The target is a gp53-like domain-containing protein from Citrobacter freundii.

Target sequence: GNDIASLTPGNNFFKGKLTAETSLQVGSTCILATDGNLTGSKWGGWLDAFMKDGMSTDGNGLWWDAFSSQLQFRVGDWNIPDAAGGAGTSVTFPKAFKNGCLMVIPVPGNGGAAQQIGSQSYSSSGAVLQKGASDNSPRSGKYLAIGY

Starting minibinder sequence: MSSSSDDDKEFKKKLKRIFSVLQAMYSQVQKFAASKDKEERKEYKKIIKEYVELLKKMAKGNIQLMLALQVAMVWFNEMIEQAERRN

All structures and binding outcomes here are computed predictions, with no experimental measurements behind them.

## Position 12

With K12V, predicted binding held steady. The binder's K12, in helix 1, had rested against target Y148, and valine did the same, suggesting that this contact did not need lysine's charge. Elsewhere, binder A34 lost touch with target Q116, and binder I63 with target F67. The starting design was retained.

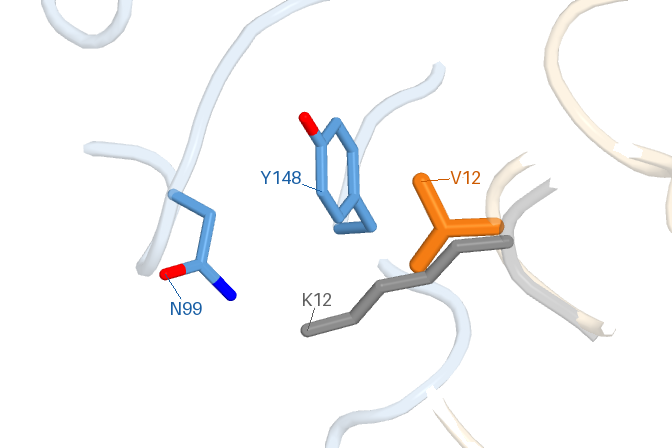
K12V is shown near target N99 and Y148, with the old side chain gray, the new one orange and target residues blue. Each close-up shows one of several predicted models, with close polar atoms joined by dashes; the description keeps to bonds found in a majority of the models.

## Positions 67 and 68

When L67M + A68L was applied to helix 3, modelled binding weakened. Binder L67 had nestled among target W64, F67, L71 and F73, whereas methionine reached only W64 and F67. Leucine at 68 kept alanine's contact with target L71 and added I146. A poorer fit at 67 or crowding at 68 could explain the decline, and neither swap was kept.

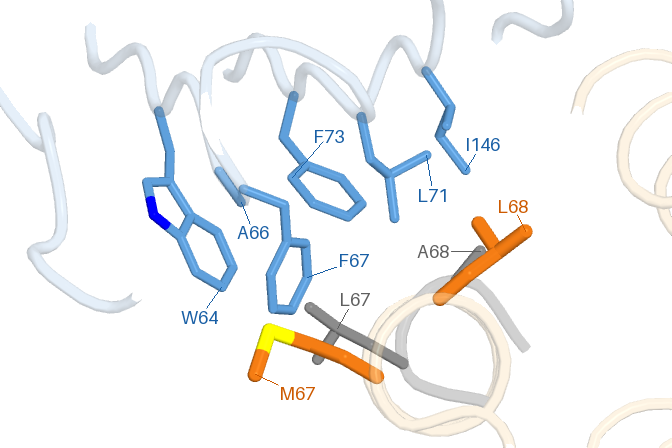
L67M + A68L is shown with target W64, F67, L71, F73 and I146.

## Positions 76 and 82

The predicted interaction suffered greatly with F76W + Q82D, and the variant could not be placed reliably on the target. In helix 3, binder F76 had lain against target M103 and I105, and Q82 against target A113. Tryptophan may have been too bulky, or the short, charged aspartate may have suited its surroundings poorly. The pair was discarded.

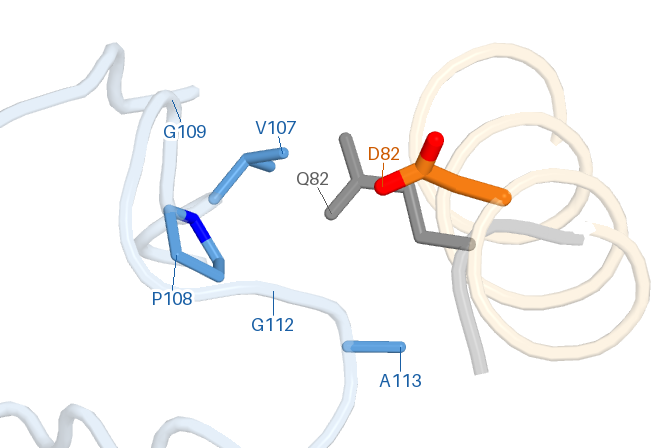
Q82D is shown near target V107, P108 and A113.

## Position 64

With Q64R, binding rose sharply in the model. Like the glutamine it replaced in helix 3, arginine leaned on target F67 and hydrogen-bonded to target Q70. The differences lay elsewhere: binder D8 gained a hydrogen bond to Q70, L15 reached target L71 and E78 reached target V107, while I63 left target F67.

Arginine can lie along an aromatic ring while donating hydrogen bonds, and it may have seated both helices better. This became the best design so far.

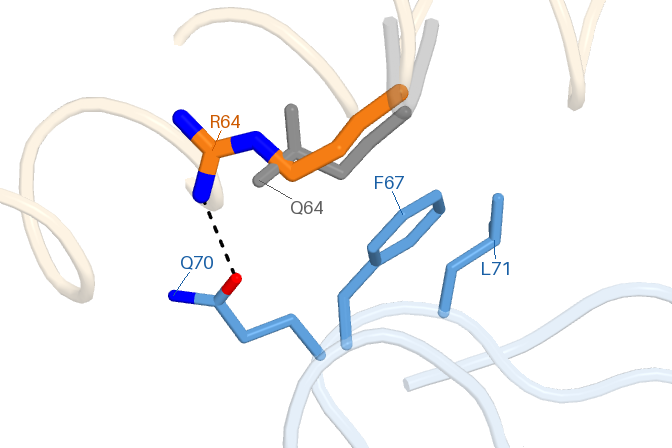
Q64R is shown with target F67, Q70 and L71.

## Positions 12 and 26

When K12A + Y26F was applied to helix 1, predicted binding weakened severely. Alanine still touched target Y148, and phenylalanine kept tyrosine's contact with target M103 while adding I105. However, binder L22, A34 and E78 lost their contacts with target M103, Q116 and V107, respectively. These scattered losses suggest a shift in seating, though they do not reveal which swap caused it. Both were dropped.

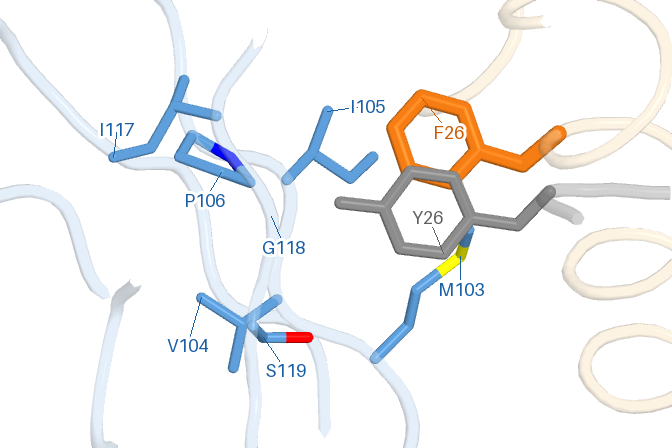
Y26F is shown among target M103, V104, I105 and neighboring residues.

## Positions 8 and 36

The modelled interaction benefited from D8R + K36D. In helix 1, binder D8 had hydrogen-bonded to target Q70, and arginine lay against that residue instead. Position 36, in a binder loop, made no lasting target contact as lysine or aspartate. The contacts do not readily explain the gain, and neither swap can take sole credit. Both were carried into the new best design so far.

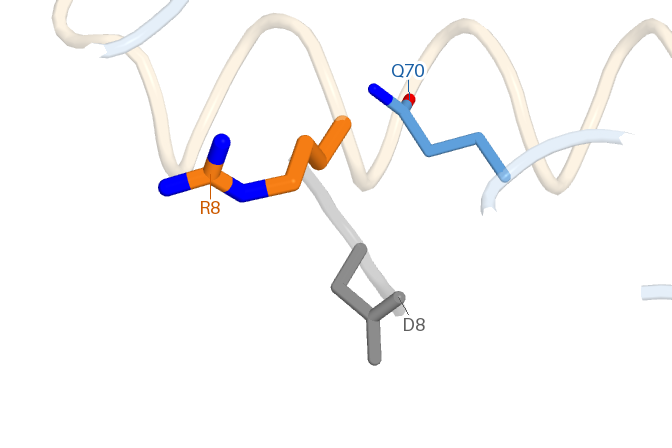
D8R is shown beside target Q70.

## Positions 26 and 67

With Y26W + L67F, computed binding stayed about level. Tryptophan at binder position 26 touched target I105 as well as M103. Phenylalanine at binder position 67 kept target W64, F67 and F73 but lost L71. Meanwhile, binder M79 reached target P108 and binder L22 left M103. The larger rings seemed to be accommodated, trading some contacts for others, and were not adopted.

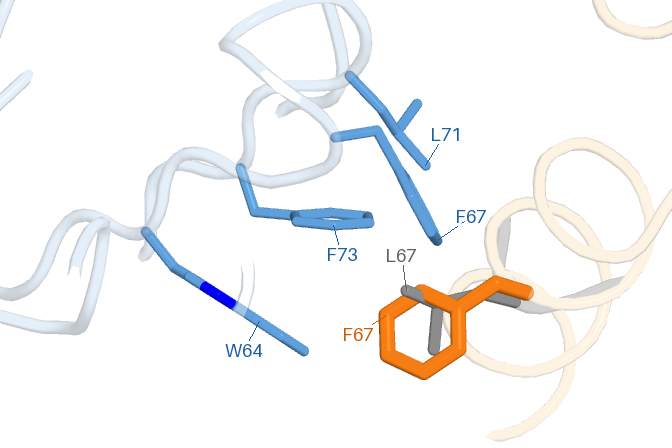
L67F is shown with target W64, F67, L71 and F73.

## Position 26

When Y26E was applied, predicted binding weakened drastically, and no dependable bound arrangement emerged. The binder's tyrosine had rested on target M103, part of a largely nonpolar stretch of strand. Glutamate probably brought a negative charge to a place where shedding water was costly and nothing compensated for it. The best design so far kept its tyrosine.

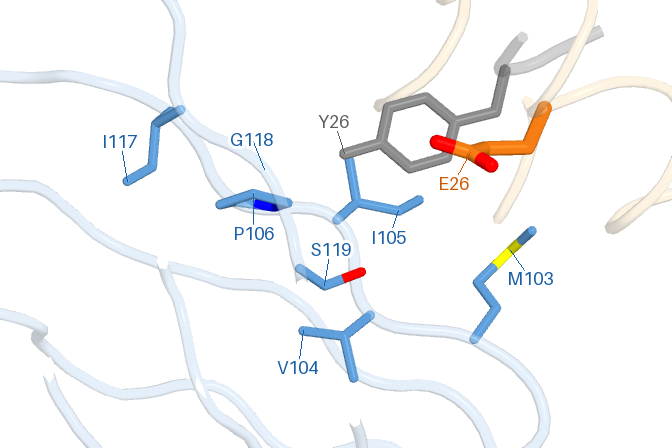
Y26E is shown near target M103, V104 and I105.

## Positions 8 and 30

The predicted interaction was essentially unaffected by R8F + Q30R, both in helix 1. Phenylalanine lay against target Q70 as arginine had, suggesting that a positive charge was not essential at 8. Binder position 30 only grazed target I117 and G118 with either side chain. Binder I63 regained target F67, and binder R86 touched target A114 and hydrogen-bonded to its backbone, without a net benefit. The swaps were left behind.

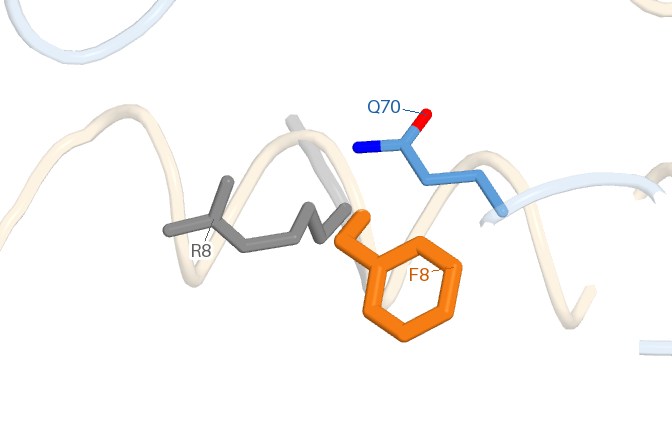
R8F is shown beside target Q70.

## Positions 26 and 79

With Y26Q + M79I, modelled binding rose. Glutamine at binder position 26 preserved the contact with target M103 and added a hydrogen bond to the backbone of target V104. In helix 3, isoleucine touched target V107 as methionine had, and binder L15 picked up target Y148.

Glutamine resembles glutamate in shape, but it is neutral and can donate hydrogen bonds, which may explain why they fared so differently. Isoleucine may also have contributed. Both swaps entered the best design so far.

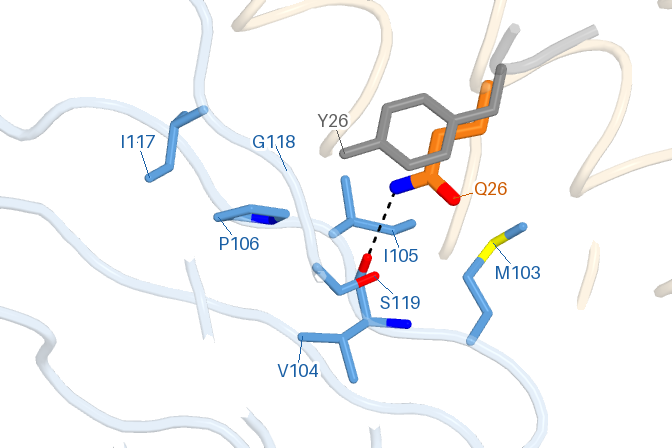
Y26Q is shown with target M103, V104, I105 and nearby residues.

## Positions 11 and 26

When F11Y + Q26T was applied to helix 1, computed binding weakened greatly, leaving the binder's placement uncertain. Binder F11 had leaned on target Q70, where tyrosine's extra hydroxyl might not have fitted. Threonine is shorter than glutamine and less favorable in a helix, and may have failed to reach target M103 and the V104 backbone. Either swap could have been responsible, and neither was retained.

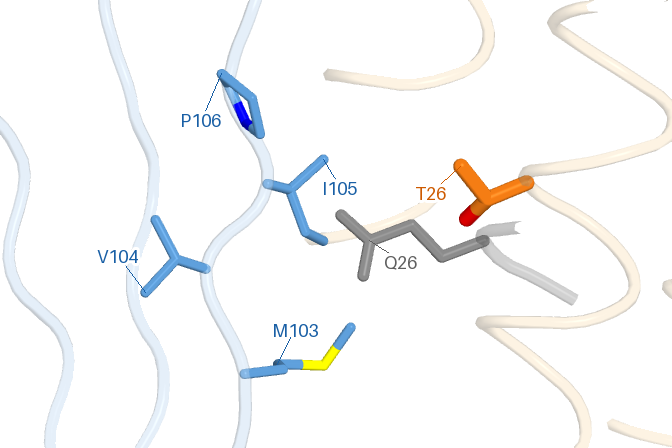
Q26T is shown near target M103, V104, I105 and P106.

## Position 33

The predicted interaction suffered badly with A33Y. Binder A33, in helix 1, had only brushed target A114. Tyrosine hydrogen-bonded to the backbone of target A113 and Q115 and pressed against Q115 and Q116, but binder Q26 lost its hydrogen bond to target V104.

The large ring may have propped the helix away from its earlier seat, a reminder that new contacts can come at a cost elsewhere. Alanine stayed.

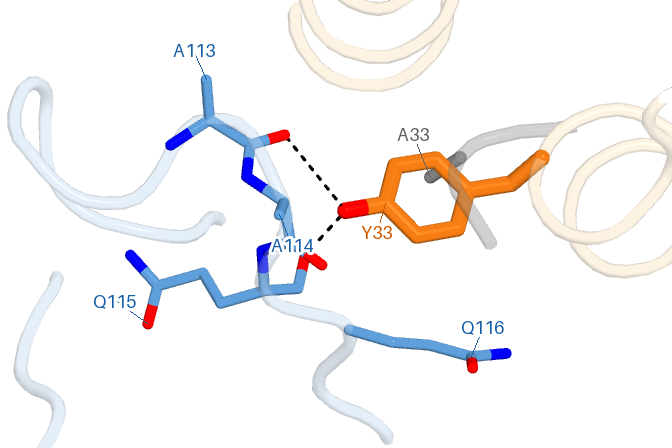
A33Y is shown with target A113, A114, Q115 and Q116.

## Positions 2 and 75

With S2G + W75F, binding held steady in the model. Binder position 2 had no persistent target contact before or after. In helix 3, binder W75 had spread across target V75, I105, V107, K142, Y143 and L144, and phenylalanine kept all but V75 and K142. The smaller ring apparently covered enough of this largely hydrophobic patch, but the best design so far was unchanged.

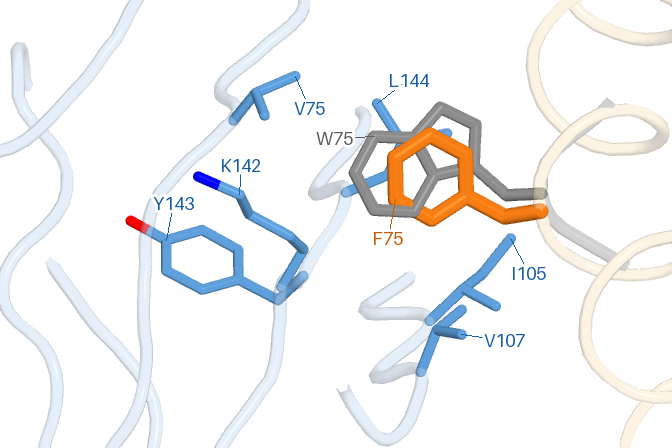
W75F is shown with target V75, I105, V107, K142, Y143 and L144.

## Positions 11 and 82

When F11L + Q82D was applied, predicted binding weakened steeply, with no trustworthy position for the binder. Leucine replaced the ring that had rested on target Q70. Binder Q82 had by now been touching target P108 and hydrogen-bonding to its backbone. Proline's backbone offers only a carbonyl acceptor, to which a charged aspartate cannot donate.

Both swaps were dropped. Q82D and changes to F11 had each accompanied a large decline before, making both suspect, although neither was tested alone.

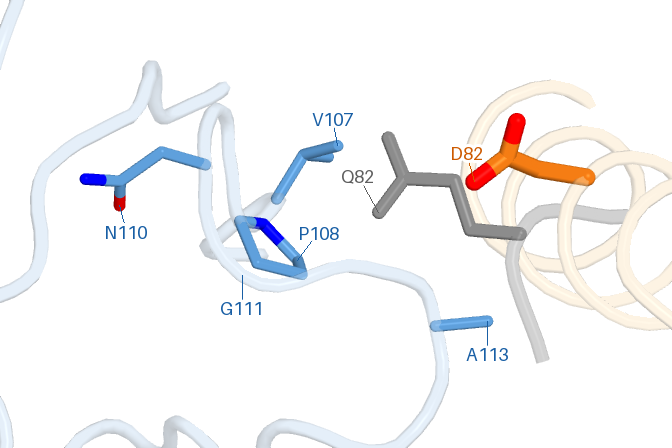
Q82D is shown near target V107, P108, N110, G111 and A113.

## Positions 2 and 3

The modelled interaction was largely unaffected by S2G + S3N. Neither serine, at the start of the binder's helix 1, had maintained a target contact. Glycine skimmed target K42, and asparagine skimmed target K42, F50, S68 and Q70. Such glancing encounters probably contributed little, and the serines remained.

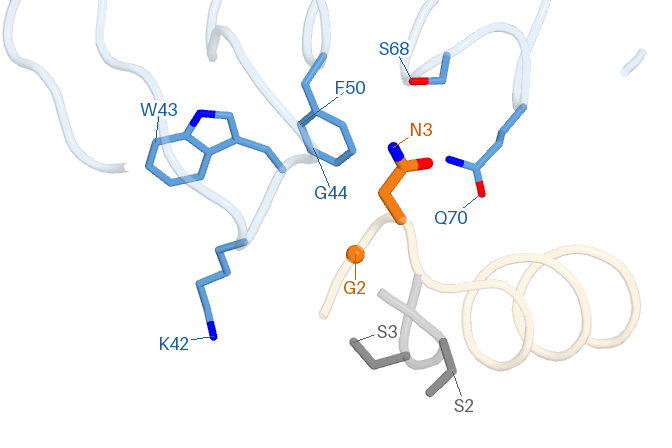
S2G + S3N is shown near target K42, F50, S68 and Q70, with the old binder laid onto the new pose.

## Positions 5 and 23

With S5P + Q23N, predicted binding stayed much the same. Binder position 5, early in helix 1, made no stable target contact with either residue. At 23, asparagine preserved glutamine's contact with target M103 and its hydrogen bond to the target L102 backbone, but lost the bond to target Y122. That bond therefore seemed dispensable. The swaps were not carried forward.

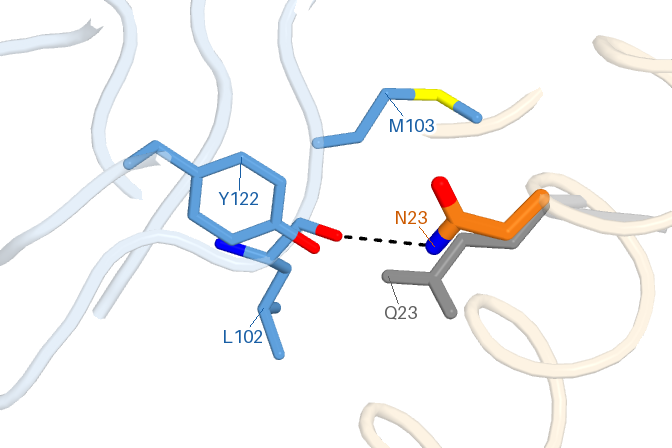
Q23N is shown with target L102, M103 and Y122.

## What the predictions favor

The best design overall carried D8R + Y26Q + K36D + Q64R + M79I. Its predicted binding was far better than the starting design's, and its interface was modelled with confidence.

Final sequence: MSSSSDDRKEFKKKLKRIFSVLQAMQSQVQKFAASDDKEERKEYKKIIKEYVELLKKMAKGNIRLMLALQVAMVWFNEIIEQAERRN

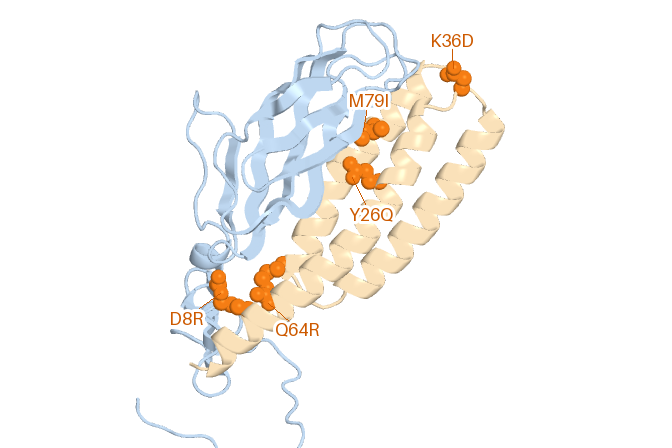
The final complex is shown with the target pale blue, the binder pale orange and side chains that differ from the start as orange spheres.

The predictions favor a hydrophobic center spread over the binder's helices 1 and 3. Binder L15, F19 and L22 covered the target surface around L102, M103, I146 and Y148. Binder L67 and V71 met the patch around target F73, while W75, F76 and I79 covered the strand from target M103 to V107. Most of these positions were never varied alone, so their importance is inferred mainly from structure. Phenylalanine was tolerated at 67 and 75 in paired swaps.

Around that center, the predictions favor side chains that combine packing with hydrogen bonding. Arginine at binder position 64, beside target F67 and Q70, had the clearest support. Glutamine at 26, paired with isoleucine at 79, suited the target backbone at V104, and amides at 23 and 82 bonded to the backbone at L102 and P108. Arginine or phenylalanine served at 8, although arginine sat near the like charge of target K98.

The clearest things to avoid are a negative charge at binder position 26 and a bulky ring at 33. Evidence from paired swaps also argues for keeping F11, F76 and Q82, and against L67M + A68L and K12A + Y26F. Changes at the binder's N-terminal tip offered no predicted gain.